The binder covers a patch of helix and strand on a TrmB N-terminal domain-containing transcription regulator from a Candidatus Bathyarchaeota archaeon. The helical part presents a proline and small aliphatic side chains beside an arginine and a lysine. All structures and effects on binding here are computed, not measured, and may be mistaken.

Target: MTDQGAQGAEPVLESLSQVERAVYELIIRAGDLMAKDVPSKMAGVIPRLVKKGLVEAYRRPATPDSRKKQTFLKAKKRE

Starting nanobody: QVQLQESGGGLVQPGGSLRLSCAASGTDIGDNIVGWYRQAPGKERELVASILTGDILLYAESVEGRFTISRDNVKNTLYLQMNSLKPEDTAMYYCRDEDYDSWGQGTQVTVSS

Backbone model:
């Protein structure tokens, strides 16, 4: 019998609301997502995702030539 | 128990400025994820600005460049400096602490000629 049938065992992932999950998956798909590219009606869950330890935010220029830094989001590594 | 109390709202003309304050007790907000949300009549509550882990600031696109979030850890107070106010900024403004899932009761900002 396989023990591979258990999925979503991590409690924090099971605690996500529908909107939180949608934003988390958007960040994972993008790999490195500029925060302003999250749909504005969904952006309110970003602080909660950071607090839950699933997402981290950081600052960098959007392009190497830009002097303006933007806030980016990426999925936090799980180890 | 965590308590958050907003103040500083009021009536202001377009182009004007206001500074909101959120006095916190029951927690030391210096390491917490804290922020401001707002709700206009007939609309859902939306993020305005937040201070994330590592003091990374997050702003709604509609307010970026006009609003500045900050905090004073000595006074245990969160601030929102609102400049170049527009009628669409009219809303009830709420302080939130994500670490305790706590909300203040709100302060009204009305931008009208």
């Amino acid at each position: 019998m396989t023990d591979q049938g258990a999925q979503g065992a991590e409690p924090v992932l099971e605690s996500l609301s529908q909107v939180e999950r949608a934003v988390y998956e958007l960040i994972i798909r993008a790999g490195d997502l500029m925060a302003k590219d999250v749909p504005s009606k969904m952006a309110g869950v970003i602080p909660r995702l950071v607090k839950k330890g699933l997402v981290e935010a950081y600052r960098r220029p959007a392009t190497p030539d830009s002097r303006k830094k933007q806030t980016f989001l990426k999925a936090k590594k799980r180890e | 128990q965590v308590q958050l109390q907003e103040s500083g709202g009021g009536l202001v003309q377009p182009g004007g400025s206001l500074r909101l304050s959120c006095a916190a007790s029951g927690t030391d907000i210096g390491d917490n994820i804290v922020g401001w949300y707002r709700q206009a009549p007939g609309k859902e509550r939306e993020l305005v600005a937040s201070i994330l882990t590592g003091d990374i600031l997050l702003y709604a696109e509609s307010v970026e460049g006009r609003f500045t979030i900050s905090r004073d850890n000595v006074k245990n107070t969160l601030y929102l400096q609102m400049n170049s106010l527009k009628p669409e900024d009219t809303a009830m403004y709420y302080c939130r602490d994500e670490d305790y899932d706590s909300w203040g009761q709100g302060t009204q900002v009305t931008v009208s000629s």

Numbering is sequential along each chain, not an antibody scheme. Each step makes substitutions in the binder and is compared with the incumbent, the best design so far.

Step 1 makes L58->D in CDR2, where leucine rests on the target's I46 and P47. The result is a large predicted loss, with no reliable pose. Pressing a carboxylate against these nonpolar side chains probably costs hydration and offers nothing in return.

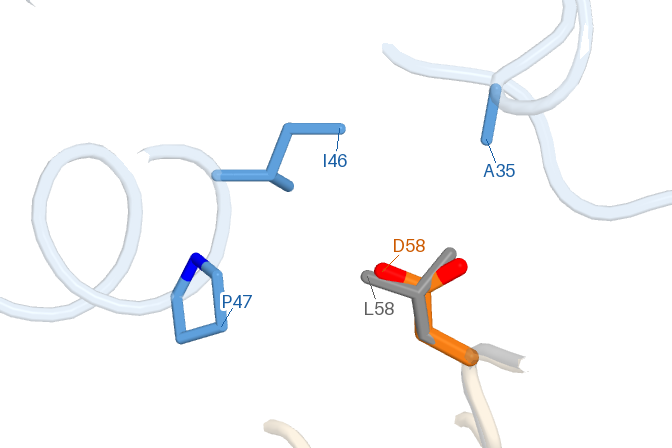
L58->D, overlaid on the earlier pose by the target's A35, I46 and P47, with the old side chain gray, the new one orange and target residues blue. Dashes in these pictures mark polar contacts in a single prediction; the discussion ignores those that don't recur across predictions.

Step 2 makes E98->L in CDR3. The glutamate lies against the target's P47, R48 and K51 and forms a salt bridge with R48. Predicted affinity is higher, and this becomes the incumbent. Leucine touches only P47 and R48, while the binder's I33 leaves P47. Nonpolar packing may make up for the lost charge pair.

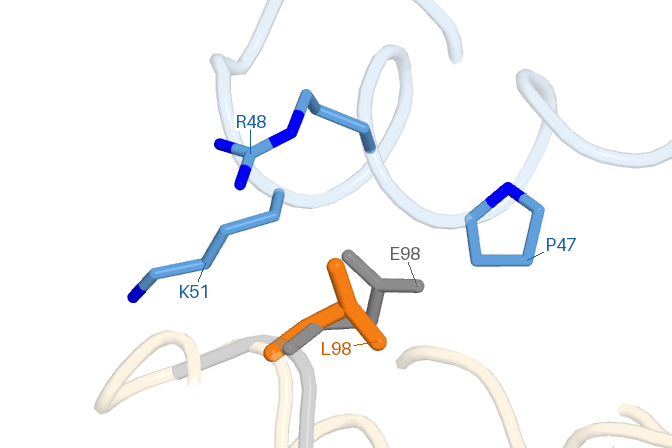
E98->L with the target's P47, R48 and K51.

Step 3 combines S50->N and I56->W in CDR2. The serine grazes the target's P47, and the isoleucine lies on strand residues A57 and R59. The calculation strongly disfavors the pair and finds no dependable pose. Both side chains grow, so crowding is possible at either.

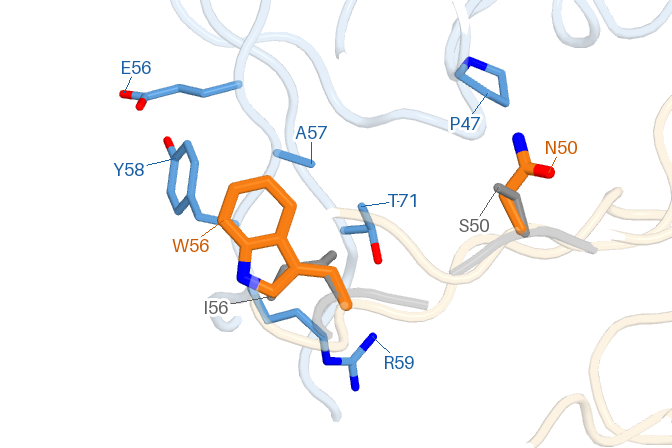
S50->N and I56->W, overlaid on the earlier pose by the target's P47, A57 and R59.

Step 4 makes L98->E and D99->N. The leucine touches the target's P47 and R48, and the aspartate makes a salt bridge with K51. The pair is predicted to improve binding and is carried forward. E98 recovers its original contacts, the binder's I33 returns to P47, and N99 touches K51 without a salt bridge. Only D99->N now separates this design from the start, so the net gain belongs to it, perhaps because an amide is cheaper to shield from water.

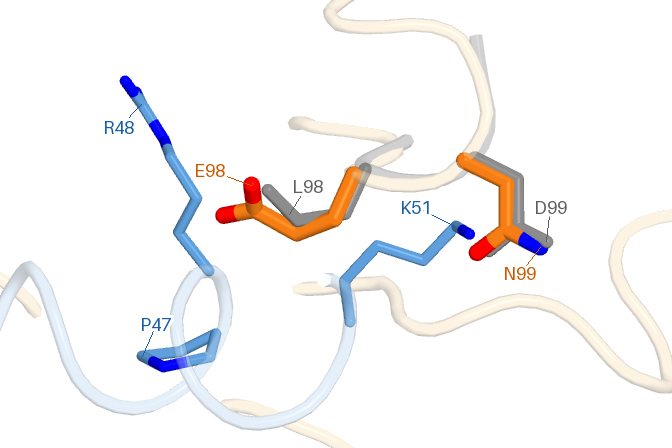
L98->E and D99->N with the target's P47, R48 and K51.

Step 5 pairs D31->V in CDR1 with Y100->S in CDR3. Neither old residue touches the target consistently. There is a predicted gain, and both join the incumbent. The new residues also lack steady contacts, so the interface explains neither the gain nor which substitution supplies it.

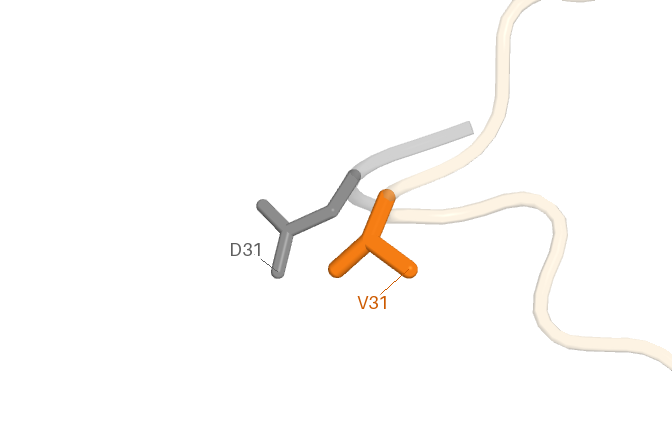
D31->V, with no target residue near enough to draw.

Step 6 makes S50->N and L52->N. The serine brushes the target's P47, and the leucine packs against it. Predicted affinity is far lower, and the pose is uncertain. Two polar amides may be poor partners for the proline's nonpolar ring.

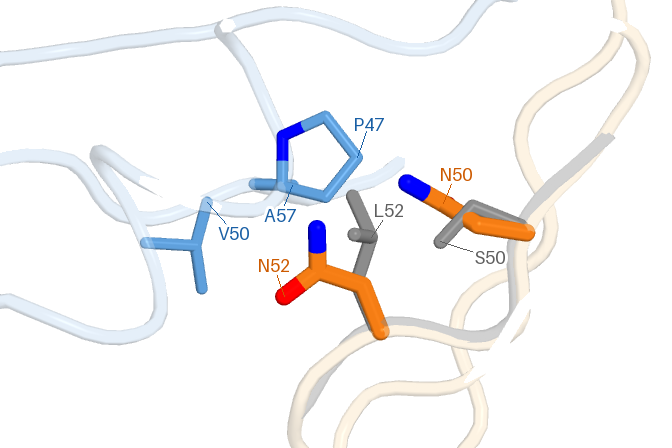
S50->N and L52->N, overlaid on the earlier pose by the target's P47, V50 and A57.

Step 7 makes S50->G and L58->A, replacing a light contact with the target's P47 and the leucine that now rests on I46. This is predicted to impair binding severely, and no reliable pose emerges. Trimming both side chains may leave the nonpolar patch poorly covered.

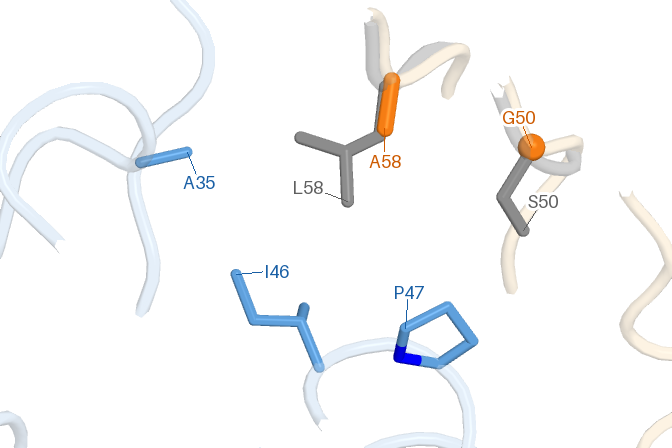
S50->G and L58->A, overlaid on the earlier pose by the target's A35, I46 and P47.

Step 8 combines I33->L in CDR1 with E98->M. The isoleucine spans the target's P47, V50 and K51, and the glutamate touches P47, R48 and K51, pairing with R48. A large predicted loss follows, without a settled pose. Leucine was accepted at binder position 98 earlier, so losing the charge may matter less than side-chain shape at either site.

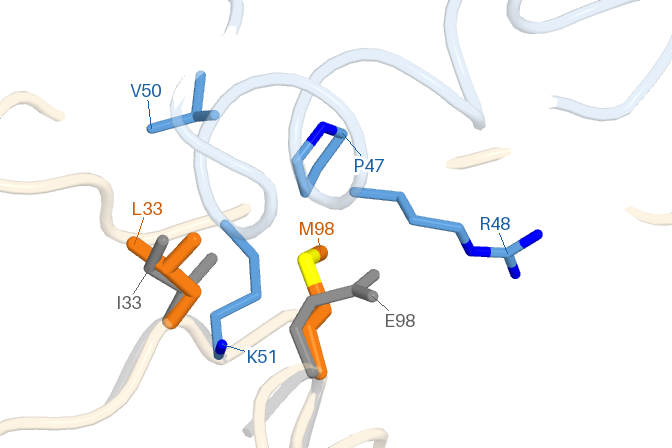
I33->L and E98->M, overlaid on the earlier pose by the target's P47, R48, V50 and K51.

Step 9 makes I33->D and I56->L. These isoleucines cover the target's helix at P47, V50 and K51 and its strand at A57 and R59, respectively. The pair is heavily disfavored by the calculation, which cannot place the binder reliably. A charge beside proline and valine is a plausible cause, though the leucine could contribute.

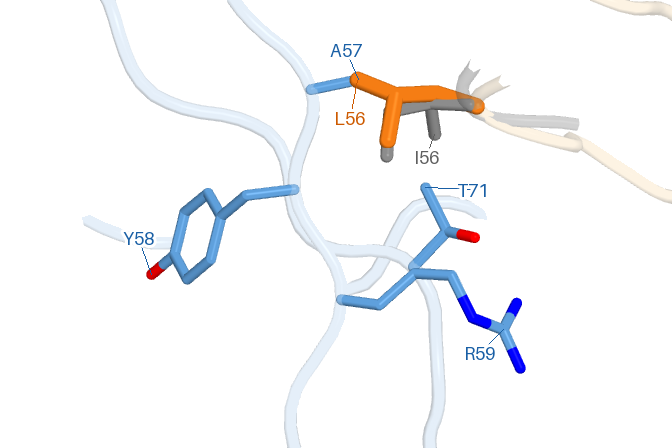
I56->L with the target's A57, Y58, R59 and T71.

Step 10 makes I33->W and E98->F. Both old residues touch the target's P47 and K51, with I33 also on V50 and E98 paired with R48. Predicted affinity drops sharply, and no trustworthy pose is found. Two aromatic side chains may not fit over one short stretch of helix.

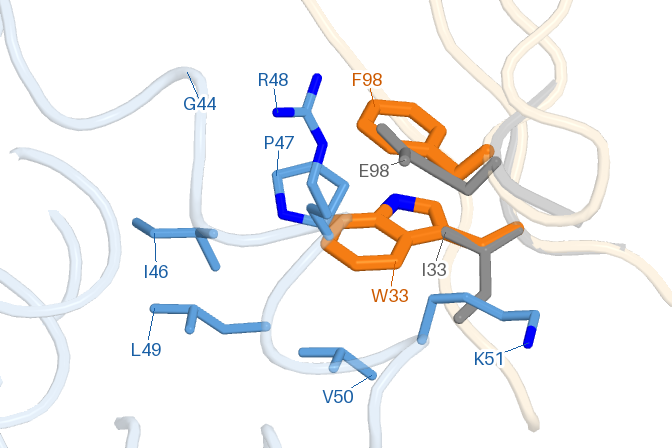
I33->W and E98->F, overlaid on the earlier pose by the target's P47, R48, V50 and K51.

Step 11 pairs L58->F with E98->T, replacing the leucine on the target's I46 and the glutamate along P47, R48 and K51. The predicted loss is large, and the binder's placement is unresolved. Phenylalanine may be too bulky, or threonine too short to cover the helix.

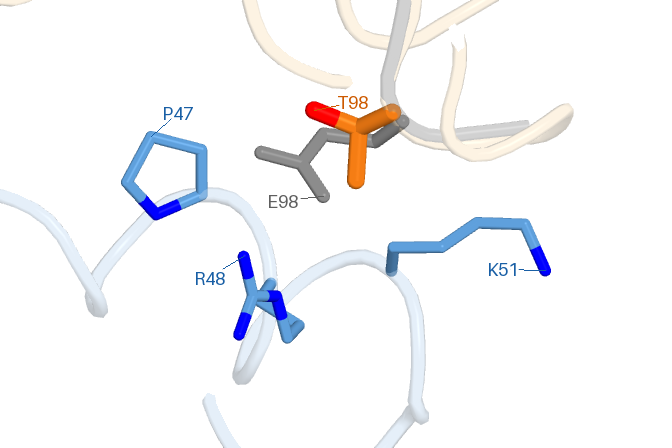
E98->T, overlaid on the earlier pose by the target's P47, R48 and K51.

Step 12 makes L52->M and I56->G. The leucine sits on the target's P47, and the isoleucine on A57 and R59. Together they are predicted to impair binding greatly. M52 reaches the target's I46, P47 and A57, but G56 only skims R59 and T71. The binder's L47 shifts from the target's A43 to G44, and its L58 regains P47. Methionine's wider reach may not repay the packing lost on the strand.

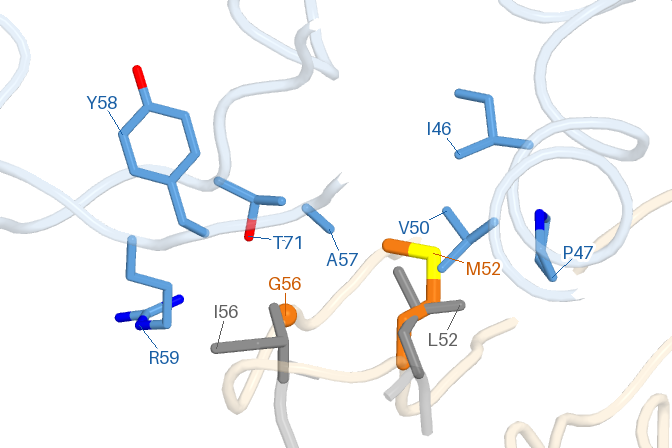
L52->M and I56->G with the target's I46, P47, A57, R59 and T71.

Step 13 makes I56->V, at the isoleucine lying on the target's A57 and R59. Predicted affinity is about the same, and the incumbent stays. Valine keeps A57 and trades R59 for the target's Y58, suggesting that a smaller branched side chain covers the strand adequately.

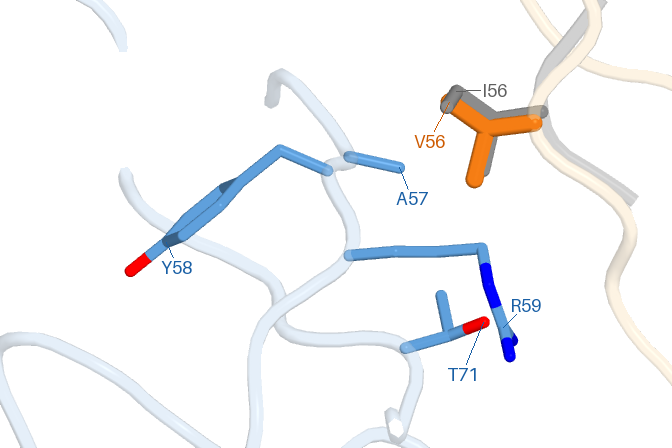
I56->V with the target's A57, Y58, R59 and T71.

Step 14 combines S50->T and L57->I. The serine just reaches the target's P47, and the leucine's backbone forms a hydrogen bond with T71. The calculation has no clear preference, so neither is kept. T50 packs against P47, the binder's L52 gains the target's V50, and its L58 gains A35. I57, however, only brushes T71, so the added packing may offset a lost hydrogen bond.

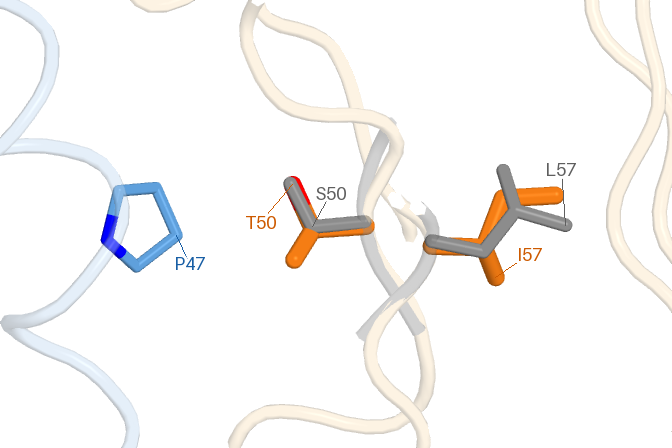
S50->T and L57->I with the target's P47.

Step 15 makes S50->N and I56->Y, where serine grazes the target's P47 and isoleucine covers A57 and R59. Predicted affinity is much lower. N50 packs on P47, and Y56 lies across the target's A57, Y58 and R59, so lost contact is not the explanation. Every variant carrying N50 fares badly, which makes it a suspect, although it never appears alone.

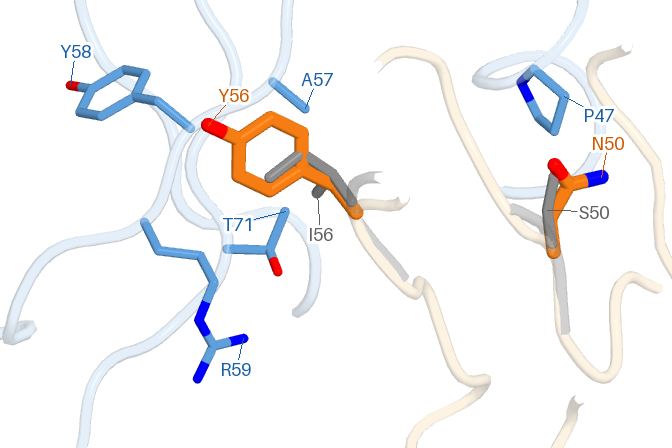
S50->N and I56->Y with the target's P47, A57, Y58 and R59.

Step 16 makes T53->I in CDR2, where threonine lightly touches the target's V50. Predicted binding is essentially unchanged, and the incumbent stands. I53 packs against V50, and the binder's E98 adds a backbone hydrogen bond with R48. Why these additions bring no benefit is unclear.

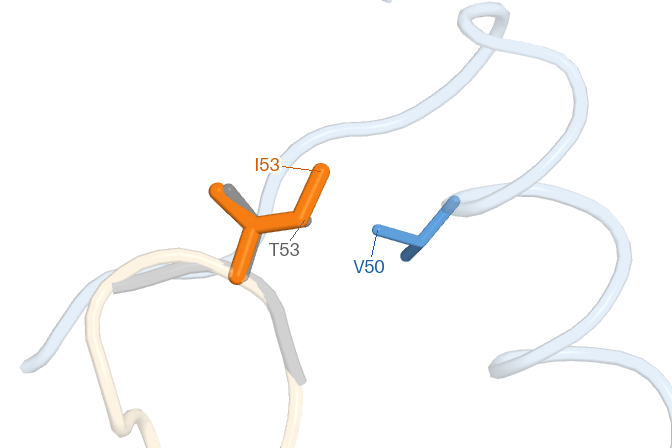
T53->I with the target's V50.

The best design overall comes from step 5. It carries D31->V, D99->N and Y100->S, and shows a large predicted gain over the start with a confidently modelled interface.

Final nanobody: QVQLQESGGGLVQPGGSLRLSCAASGTDIGVNIVGWYRQAPGKERELVASILTGDILLYAESVEGRFTISRDNVKNTLYLQMNSLKPEDTAMYYCRDENSDSWGQGTQVTVSS

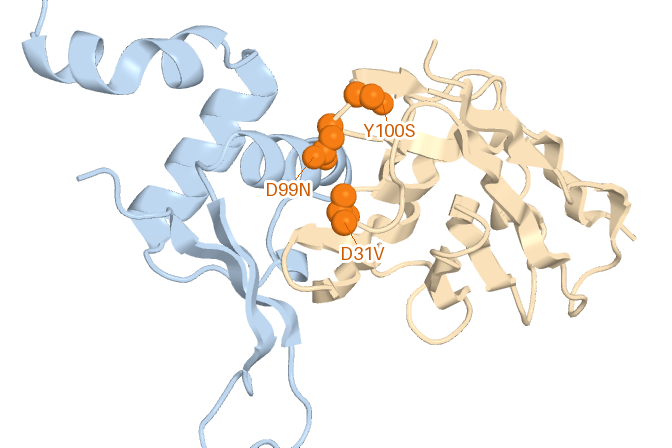
The whole final complex, with the target pale blue, the binder pale orange and side chains that differ from the start as orange spheres.

For this target, the predictions favor medium-sized aliphatic side chains around its I46, P47 and V50, supplied by the binder's I33, L52 and L58. On the strand, isoleucine or valine at binder position 56 covers the target's A57. The binder's Y37 and L57 add backbone-mediated hydrogen bonds with the target's G44 and T71. At the basic edge, binder position 98 accepts glutamate or leucine against R48, and position 99 prefers asparagine to aspartate beside K51, at least alongside E98. Serine suits binder position 50, and threonine appears tolerable.

The clearest thing to avoid is aspartate at binder position 58. Paired substitutions also argue, less directly, against asparagine at 50 or 52, replacing I33, aromatics at 56, 58 or 98, and cutting 56 or 58 down to glycine or alanine. An extra contact or salt bridge does not by itself raise predicted affinity.